Engineer: The target is a DUF7674 family protein from Lactococcus taiwanensis: MINYDNANYVLINKFPKMREIYLEDEDYYEDLPYLFYESEFTPYIMKLIDTNSITQLKEVFEFIEKLLEMGDERLRTLVGVSVVESLFFENKFMENFEELSKLMGKHTLMEFHQCTDFKNRIENEQKK

The starting nanobody, numbered sequentially along its chain, is: QVQLVESGGSLVQPGGSLRLSCAASGRTSILYAMGWFRQAPGKEREFVAAINLRWGSINYADSAKGRFTLSRDNTKNTVYLQMNSLKPDDTAVYYCAAKLPSSTSLGEEDFNYWGQGTQVTVSS

The two are predicted to dock like this:
């Protein structure tokens, strides 16, 4: 079962680098899955982009899609805030979005579209 | 890992203005939102305003709308609360607060870091 309560566990079981990091600060991250994903997983993804590590990026986006498709509401919110929003605000990520989107499933793409819609709404409100 | 330092609290006359500042230091890159709460004598601490540091969207309590403006200085990890048309009812200790990434709720329990507070007194 994939849910919010085991979000850190599913991440560290899938990615050995994340397990290494988690175990160094387990007490800190244990109750802060948003922070763990935001501070460690999202930068890991950006590093894969920097090194053009396509095979690993494909694995990452398959994992993200699985969390969004099979996870509970709270886990989808975690992924939406700490991974999708965080990536949306990375200039390097968005500059490569056309190519990276080819590695994404429909649930992941929907999350990014929601970020675009929200950005447009905020910008329209601030123009007033 | 994050420290918040408020400044700008003072005694002002009704109808006056005051600008509060909150400077964040330490591991500030992990902060998702910053804002202000206040506590009047004998009352519960209440939400005033907060800014989402990622989106830039701002939420105000009903008591603050139209009179208070929250803003930030991106280069200094600082948020400001400009308070205009101050009333005796605005007398309180004002606390800066910051939250880590989490749900989008803005309750007192959702904020992880707190400043020491700065006193604002509105009286003639």
């Amino acid at each position: 079962m994939i849910n919010y309560d085991n979000a850190n566990y599913v991440l560290i079981n899938k990615f050995p680098k994340m397990r290494e990091i988690y175990l160094e600060d387990e007490d800190y991250y244990e109750d802060l899955p948003y922070l763990f994903y935001e501070s460690e997983f999202t930068p890991y993804i950006m590093k894969l982009i920097d090194t053009n590590s396509i095979t690993q990026l494909k694995e990452v986006f398959e994992f993200i899609e699985k969390l969004l498709e099979m996870g509970d509401e709270r886990l989808r919110t975690l992924v939406g805030v700490s991974v999708v929003e965080s990536l949306f605000f990375e200039n390097k990520f968005m500059e490569n979005f056309e190519e990276l989107s080819k590695l994404m499933g429909k649930h992941t793409l929907m999350e990014f579209h929601q970020c675009t819609d929200f950005k447009n709404r905020i910008e329209n409100e601030q123009k007033k | 890992q994050v420290q918040l330092v408020e400044s700008g609290g003072s005694l002002v006359q009704p109808g006056g203005s005051l600008r509060l500042s909150c400077a964040a230091s330490g591991r500030t890159s992990i902060l998702y939102a910053m804002g202000w709460f206040r506590q009047a004598p004998g009352k519960e601490r209440e939400f005033v305003a907060a800014i989402n540091l990622r989106w830039g969207s701002i939420n105000y309590a009903d008591s603050a709308k139209g009179r208070f403006t929250l803003s930030r200085d991106n280069t200094k990890n600082t948020v400001y609360l400009q308070m205009n048309s101050l009333k005796p009812d605005d007398t309180a200790v004002y606390y800066c607060a910051a939250k880590l990434p989490s749900s989008t709720s803005l309750g007192e329990e959702d904020f992880n870091y707190w400043g020491q507070g700065t006193q604002v007194t509105v009286s003639s």

Analyst: All structures and binding outcomes here are computed predictions, not measurements.

Engineer: What does p.Trp55Phe do in CDR2?

Analyst: It is predicted to be harmless. The smaller ring keeps much of tryptophan's packing, including target Phe89 and Phe118, but loses Phe88, Ile122 and a hydrogen bond to Glu85. New contacts from binder Gly56 and Ser57 may compensate. The starting design stays.

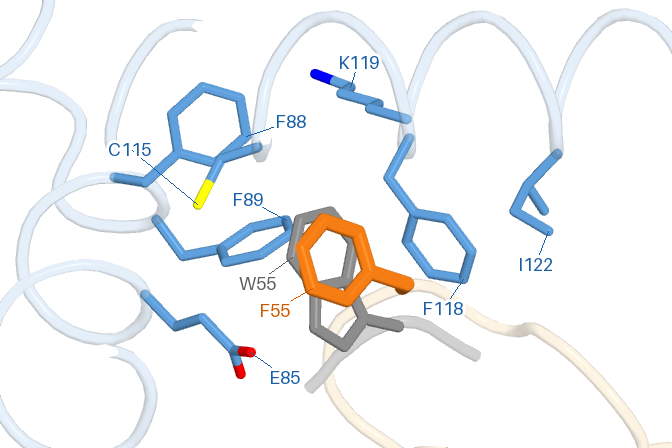
Close-up of p.Trp55Phe, with the old side chain gray, the new one orange and target residues, including Glu85, Phe89 and Phe118, blue. These views use one predicted model apiece and draw its polar contacts as dashes; only those that persist from model to model count as bonds in the text.

Engineer: And p.Ser102Gly + p.Glu109Asp in CDR3?

Analyst: Predicted binding is about the same, so neither is kept. Serine and glycine both only graze target Tyr34 and Val81, and neither acid at binder position 109 makes a lasting contact.

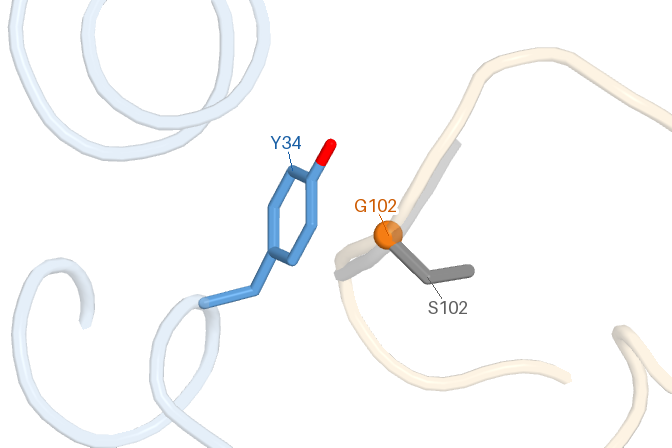
The p.Ser102Gly mutation beside target Tyr34.

Engineer: What about p.Pro101Leu + p.Ser102Phe?

Analyst: That pair is predicted to be very harmful. Binder Pro101 originally rests against target Glu38, but the variant cannot be placed reliably. The bulkier side chains may crowd this stretch of CDR3, though neither can be blamed individually.

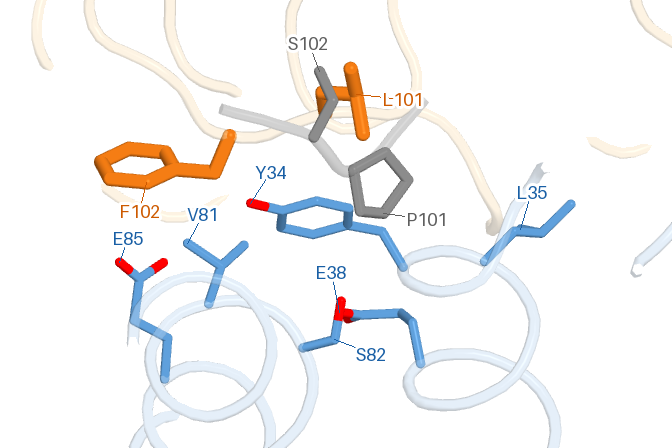
The p.Pro101Leu + p.Ser102Phe variant laid onto the earlier pose, near target Tyr34, Glu38 and Val81.

Engineer: How does p.Arg54Tyr + p.Tyr113Phe fare?

Analyst: It is a far poorer predicted binder, with no dependable binding position. In CDR2, Arg54 forms salt bridges with target Glu38 and Glu85 and a hydrogen bond to the Val81 backbone. Binder Tyr113 has no steady contact, so losing the positive charge is the likelier cause.

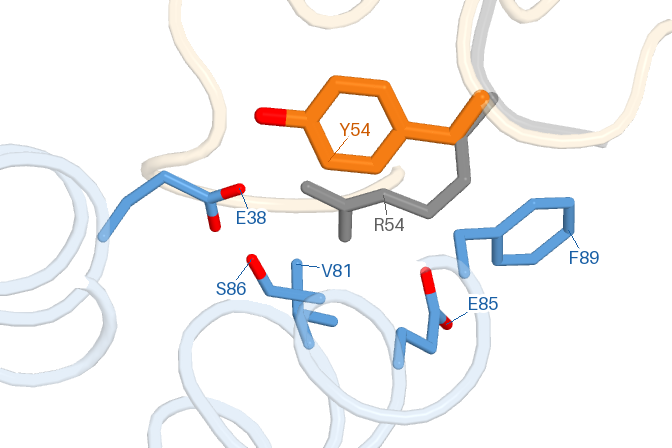
The p.Arg54Tyr mutation overlaid on the earlier pose, with target Glu38, Val81 and Glu85.

Engineer: And p.Glu109Asp alone?

Analyst: It is predicted to be harmless, as suits a position that does not engage the target with either side chain. It is not carried forward.

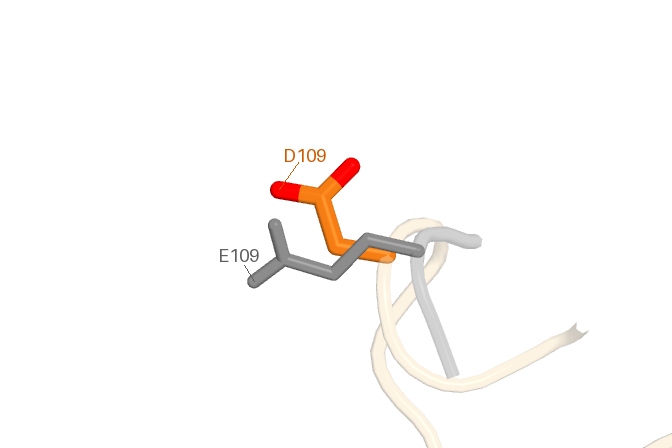
The p.Glu109Asp mutation, with no target residue close enough to draw.

Engineer: What happens with p.Gly56Asn + p.Pro101Trp?

Analyst: The prediction is a much poorer binder. The nanobody shifts, and Trp101 lies on the target patch around Phe88, Phe89 and Phe118 that binder Trp55 occupies in the starting design. Binder Tyr32 and Leu100 lose their packing, while Asn56 finds no steady partner. The large ring may favor an inferior arrangement.

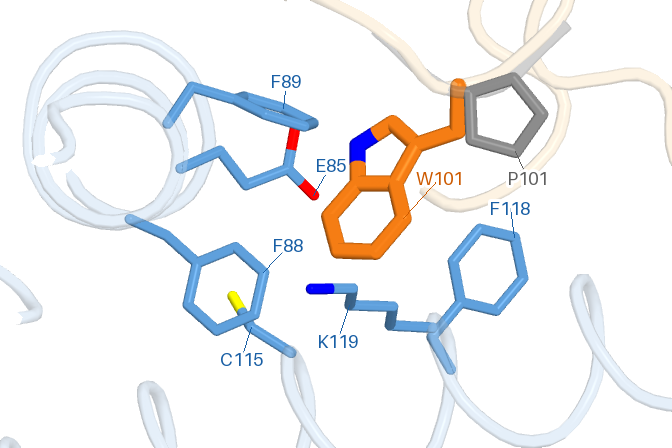
The p.Pro101Trp mutation near target Phe88, Phe89 and Phe118, with the old binder laid onto the new pose.

Engineer: What about p.Arg27Gln + p.Arg54Asn?

Analyst: This is predicted to be very harmful, and the variant's placement is uncertain. Arg27 in CDR1 only brushes target Tyr28 and Ser39, so suspicion again falls on binder position 54. Short, neutral asparagine cannot replace arginine's salt bridges.

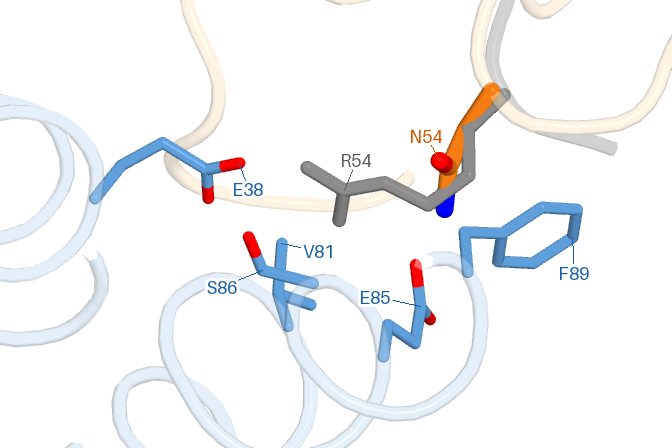
The p.Arg54Asn mutation overlaid on the earlier pose, near target Glu38 and Glu85.

Engineer: And p.Leu100Phe in CDR3?

Analyst: It is predicted to be helpful. Leucine contacts target Leu35, whereas phenylalanine reaches both Leu32 and Leu35, probably covering more of this hydrophobic patch. This becomes the best design so far.

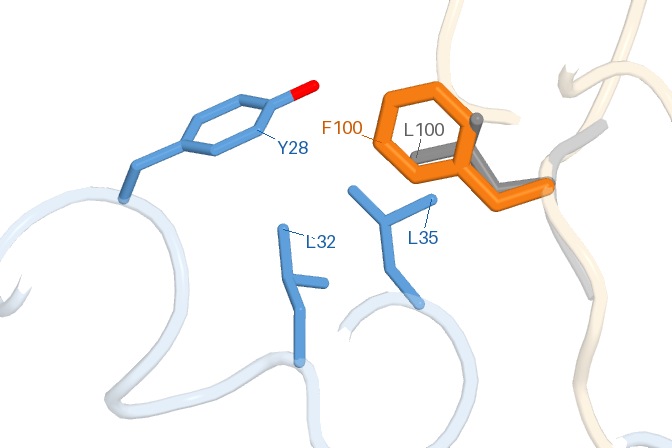
The p.Leu100Phe mutation beside target Tyr28, Leu32 and Leu35.

Engineer: On that background, what does p.Ile30Ser do?

Analyst: It gives a poorer predicted binder. This CDR1 position trades packing against target Leu35 for a hydrogen bond to Ser39, which apparently does not repay the lost hydrophobic contact.

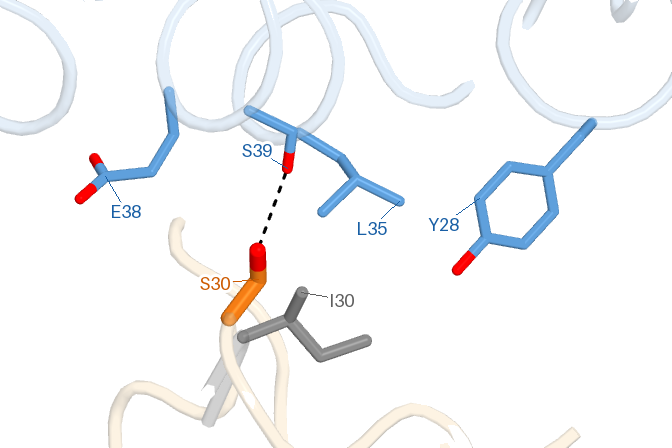
The p.Ile30Ser mutation near target Leu35 and Ser39.

Engineer: How about p.Ser102Thr?

Analyst: That is predicted to be harmful. In the best design so far, Ser102 sits against target Tyr34, which threonine only skims. Binder Phe100 also loses target Leu35, and binder Pro101 loses target Glu38, suggesting that the branched side chain disturbs the loop.

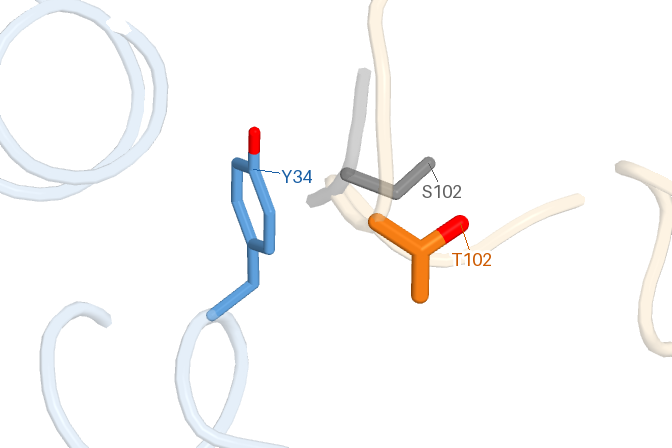
The p.Ser102Thr mutation beside target Tyr34.

Engineer: And p.Arg54Gly?

Analyst: It is a far poorer predicted binder, with no convincing placement. This single mutation isolates the importance of binder Arg54. Glycine offers nothing to target Glu38 and Glu85, and like tyrosine and asparagine it lacks the charge that probably anchors the complex.

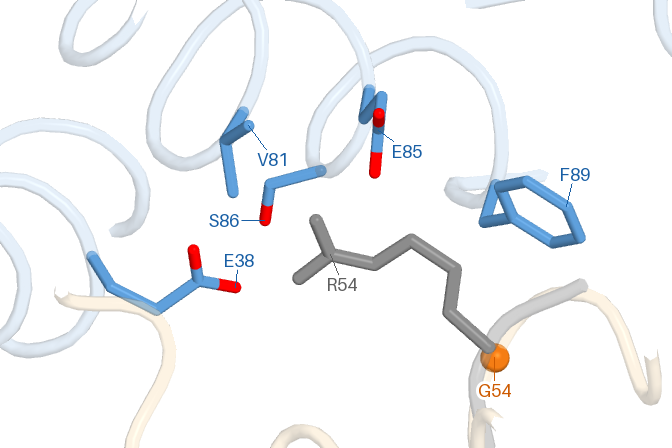
The p.Arg54Gly mutation overlaid on the earlier pose, with target Glu38, Glu85 and Phe89.

Engineer: What does p.Ser102Glu + p.Ser103Gly do?

Analyst: The pair is predicted to be harmful. Binder Glu102 keeps the packing against target Tyr34 and adds a hydrogen bond to Tyr4, while binder position 103 hardly meets the target either way. These contacts do not explain the decline.

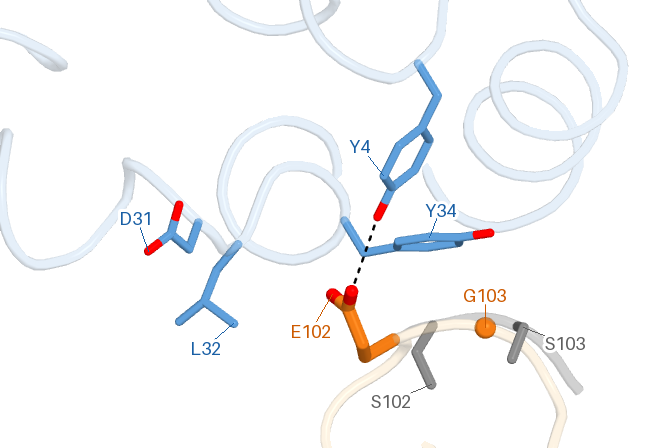
The p.Ser102Glu + p.Ser103Gly mutations near target Tyr4 and Tyr34.

Engineer: And p.Ile30Ser + p.Pro101Lys?

Analyst: Together they are predicted to be very harmful. Binder Lys101 gains a salt bridge to target Glu38 and packs against Tyr34 and Val81, but binder positions 30 and 100 both lose target Leu35. The drop exceeds that of p.Ile30Ser alone, so proline may be needed to shape CDR3.

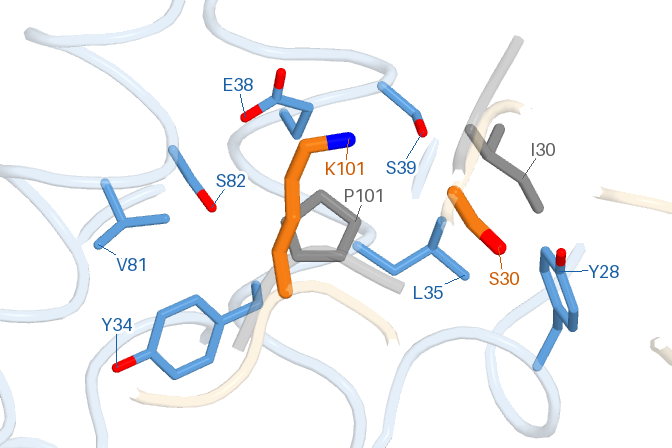
The p.Ile30Ser + p.Pro101Lys mutations with target Tyr34, Leu35 and Glu38.

Engineer: What about p.Phe100Met + p.Ser102Ala?

Analyst: This variant is a poorer predicted binder. Binder Ala102 still meets target Tyr34, but methionine loses target Leu35 and only grazes Leu32. The missing aromatic ring is the more plausible cause.

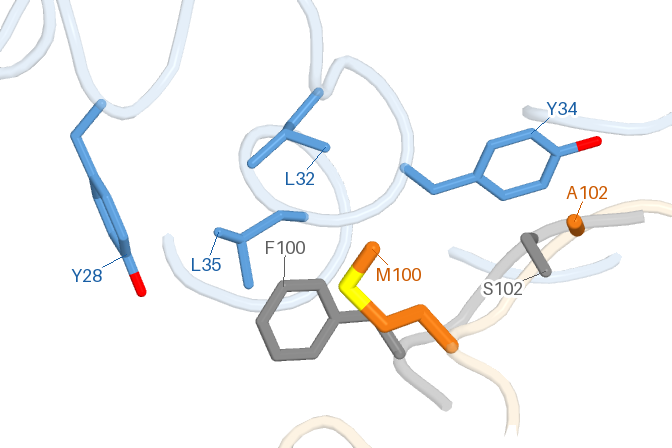
The p.Phe100Met + p.Ser102Ala mutations near target Leu32, Tyr34 and Leu35.

Engineer: How does p.Trp55Phe + p.Thr104Arg fare?

Analyst: It is a better predicted binder and becomes the best design so far. In CDR3, Thr104 has no steady contact, whereas arginine lies against target Val81 and forms a salt bridge with Glu85. Binder Phe55 again loses some of tryptophan's contacts as Gly56 and Ser57 gain others, and Ile30 leaves target Leu35. Since p.Trp55Phe was neutral earlier, the added charge pairing may drive the gain, though it is not tested alone.

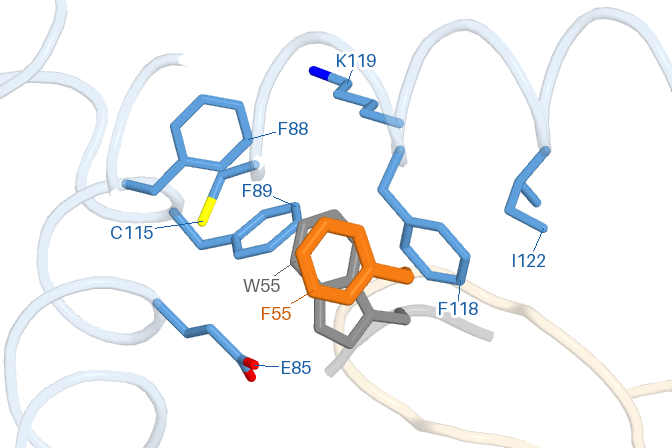
The p.Trp55Phe mutation among target Glu85, Phe89, Cys115 and Phe118.

Engineer: From there, what about p.Ser57Ala + p.Ser102Glu?

Analyst: That is predicted to be harmful. Binder Glu102 gains a salt bridge to target Arg74 and a hydrogen bond to Tyr4. However, binder positions 57, 100 and 104 lose target Phe118, Leu32 and Val81, respectively. The lost packing may outweigh the gains.

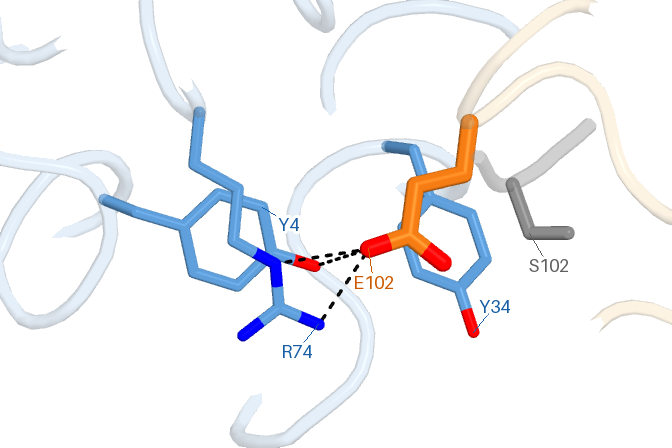
The p.Ser102Glu mutation with target Tyr4, Tyr34 and Arg74.

Engineer: And p.Ser102Glu + p.Arg104Thr?

Analyst: The result is a much poorer predicted binder. Binder Glu102 settles against target Tyr34, but restoring threonine removes arginine's contacts with target Val81 and Glu85. That supports a role for binder Arg104, although every variant with Glu102 declines, so both mutations may contribute.

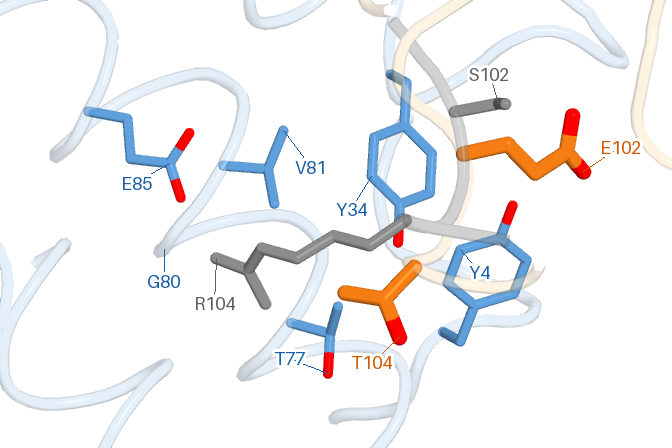
The p.Ser102Glu + p.Arg104Thr mutations near target Tyr34, Val81 and Glu85.

Engineer: What does p.Tyr32His + p.Ser102Gly do?

Analyst: The pair is predicted to be helpful, and both are kept. In CDR1, Tyr32 touches target Val81 and hydrogen-bonds to Glu85, while histidine instead packs against and hydrogen-bonds to Glu38. Binder Gly102 remains at the fringe, Pro101 gains target Tyr34, and binder Arg54 swaps packing for a hydrogen bond at target Ser86. Histidine may spread the polar contacts better between the glutamates, but its effect is not separated from glycine's.

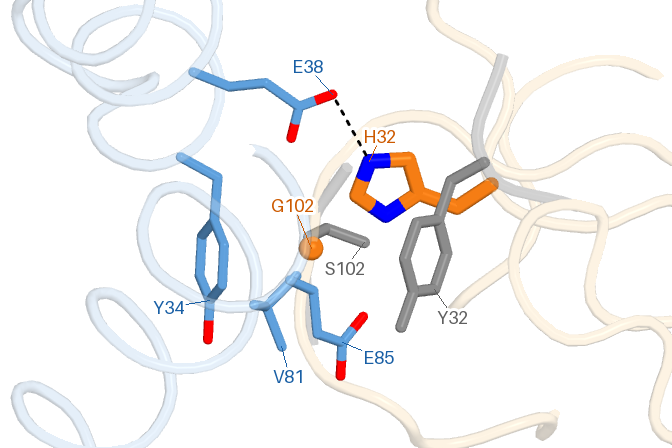
The p.Tyr32His + p.Ser102Gly mutations with target Tyr34, Glu38, Val81 and Glu85.

Engineer: Which design is best overall?

Analyst: The one carrying p.Tyr32His + p.Trp55Phe + p.Leu100Phe + p.Ser102Gly + p.Thr104Arg. It is a far better predicted binder than the start, with a confidently modelled interface: QVQLVESGGSLVQPGGSLRLSCAASGRTSILHAMGWFRQAPGKEREFVAAINLRFGSINYADSAKGRFTLSRDNTKNTVYLQMNSLKPDDTAVYYCAAKFPGSRSLGEEDFNYWGQGTQVTVSS

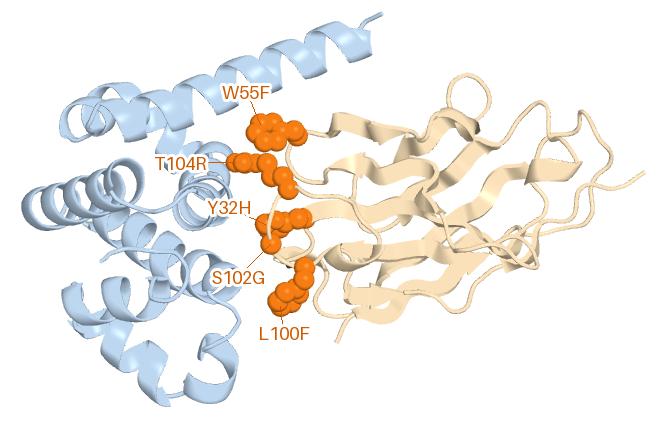
The whole final complex, with the target pale blue, the binder pale orange and side chains that differ from the start as orange spheres.

Engineer: So what does this target want from a binder?

Analyst: The predictions favor positive charges and hydrogen bond donors facing target Glu38 and Glu85. Binder Arg54 is the clearest requirement, supported by Arg104 and His32. They also favor aromatic rings on the hydrophobic patches: binder Phe100 against target Leu32 and Leu35, and phenylalanine or tryptophan at binder position 55 against target Phe88, Phe89 and Phe118. Beside it, binder Gly56 hydrogen-bonds through its backbone to target Gln126, and binder Ser57 rests on target Phe118 and Ile122.

In CDR3, they favor proline at 101 and a small residue, glycine or serine, at 102. They disfavor replacing Arg54, putting larger side chains at 101 or 102, and trading hydrophobic packing for a new hydrogen bond or salt bridge.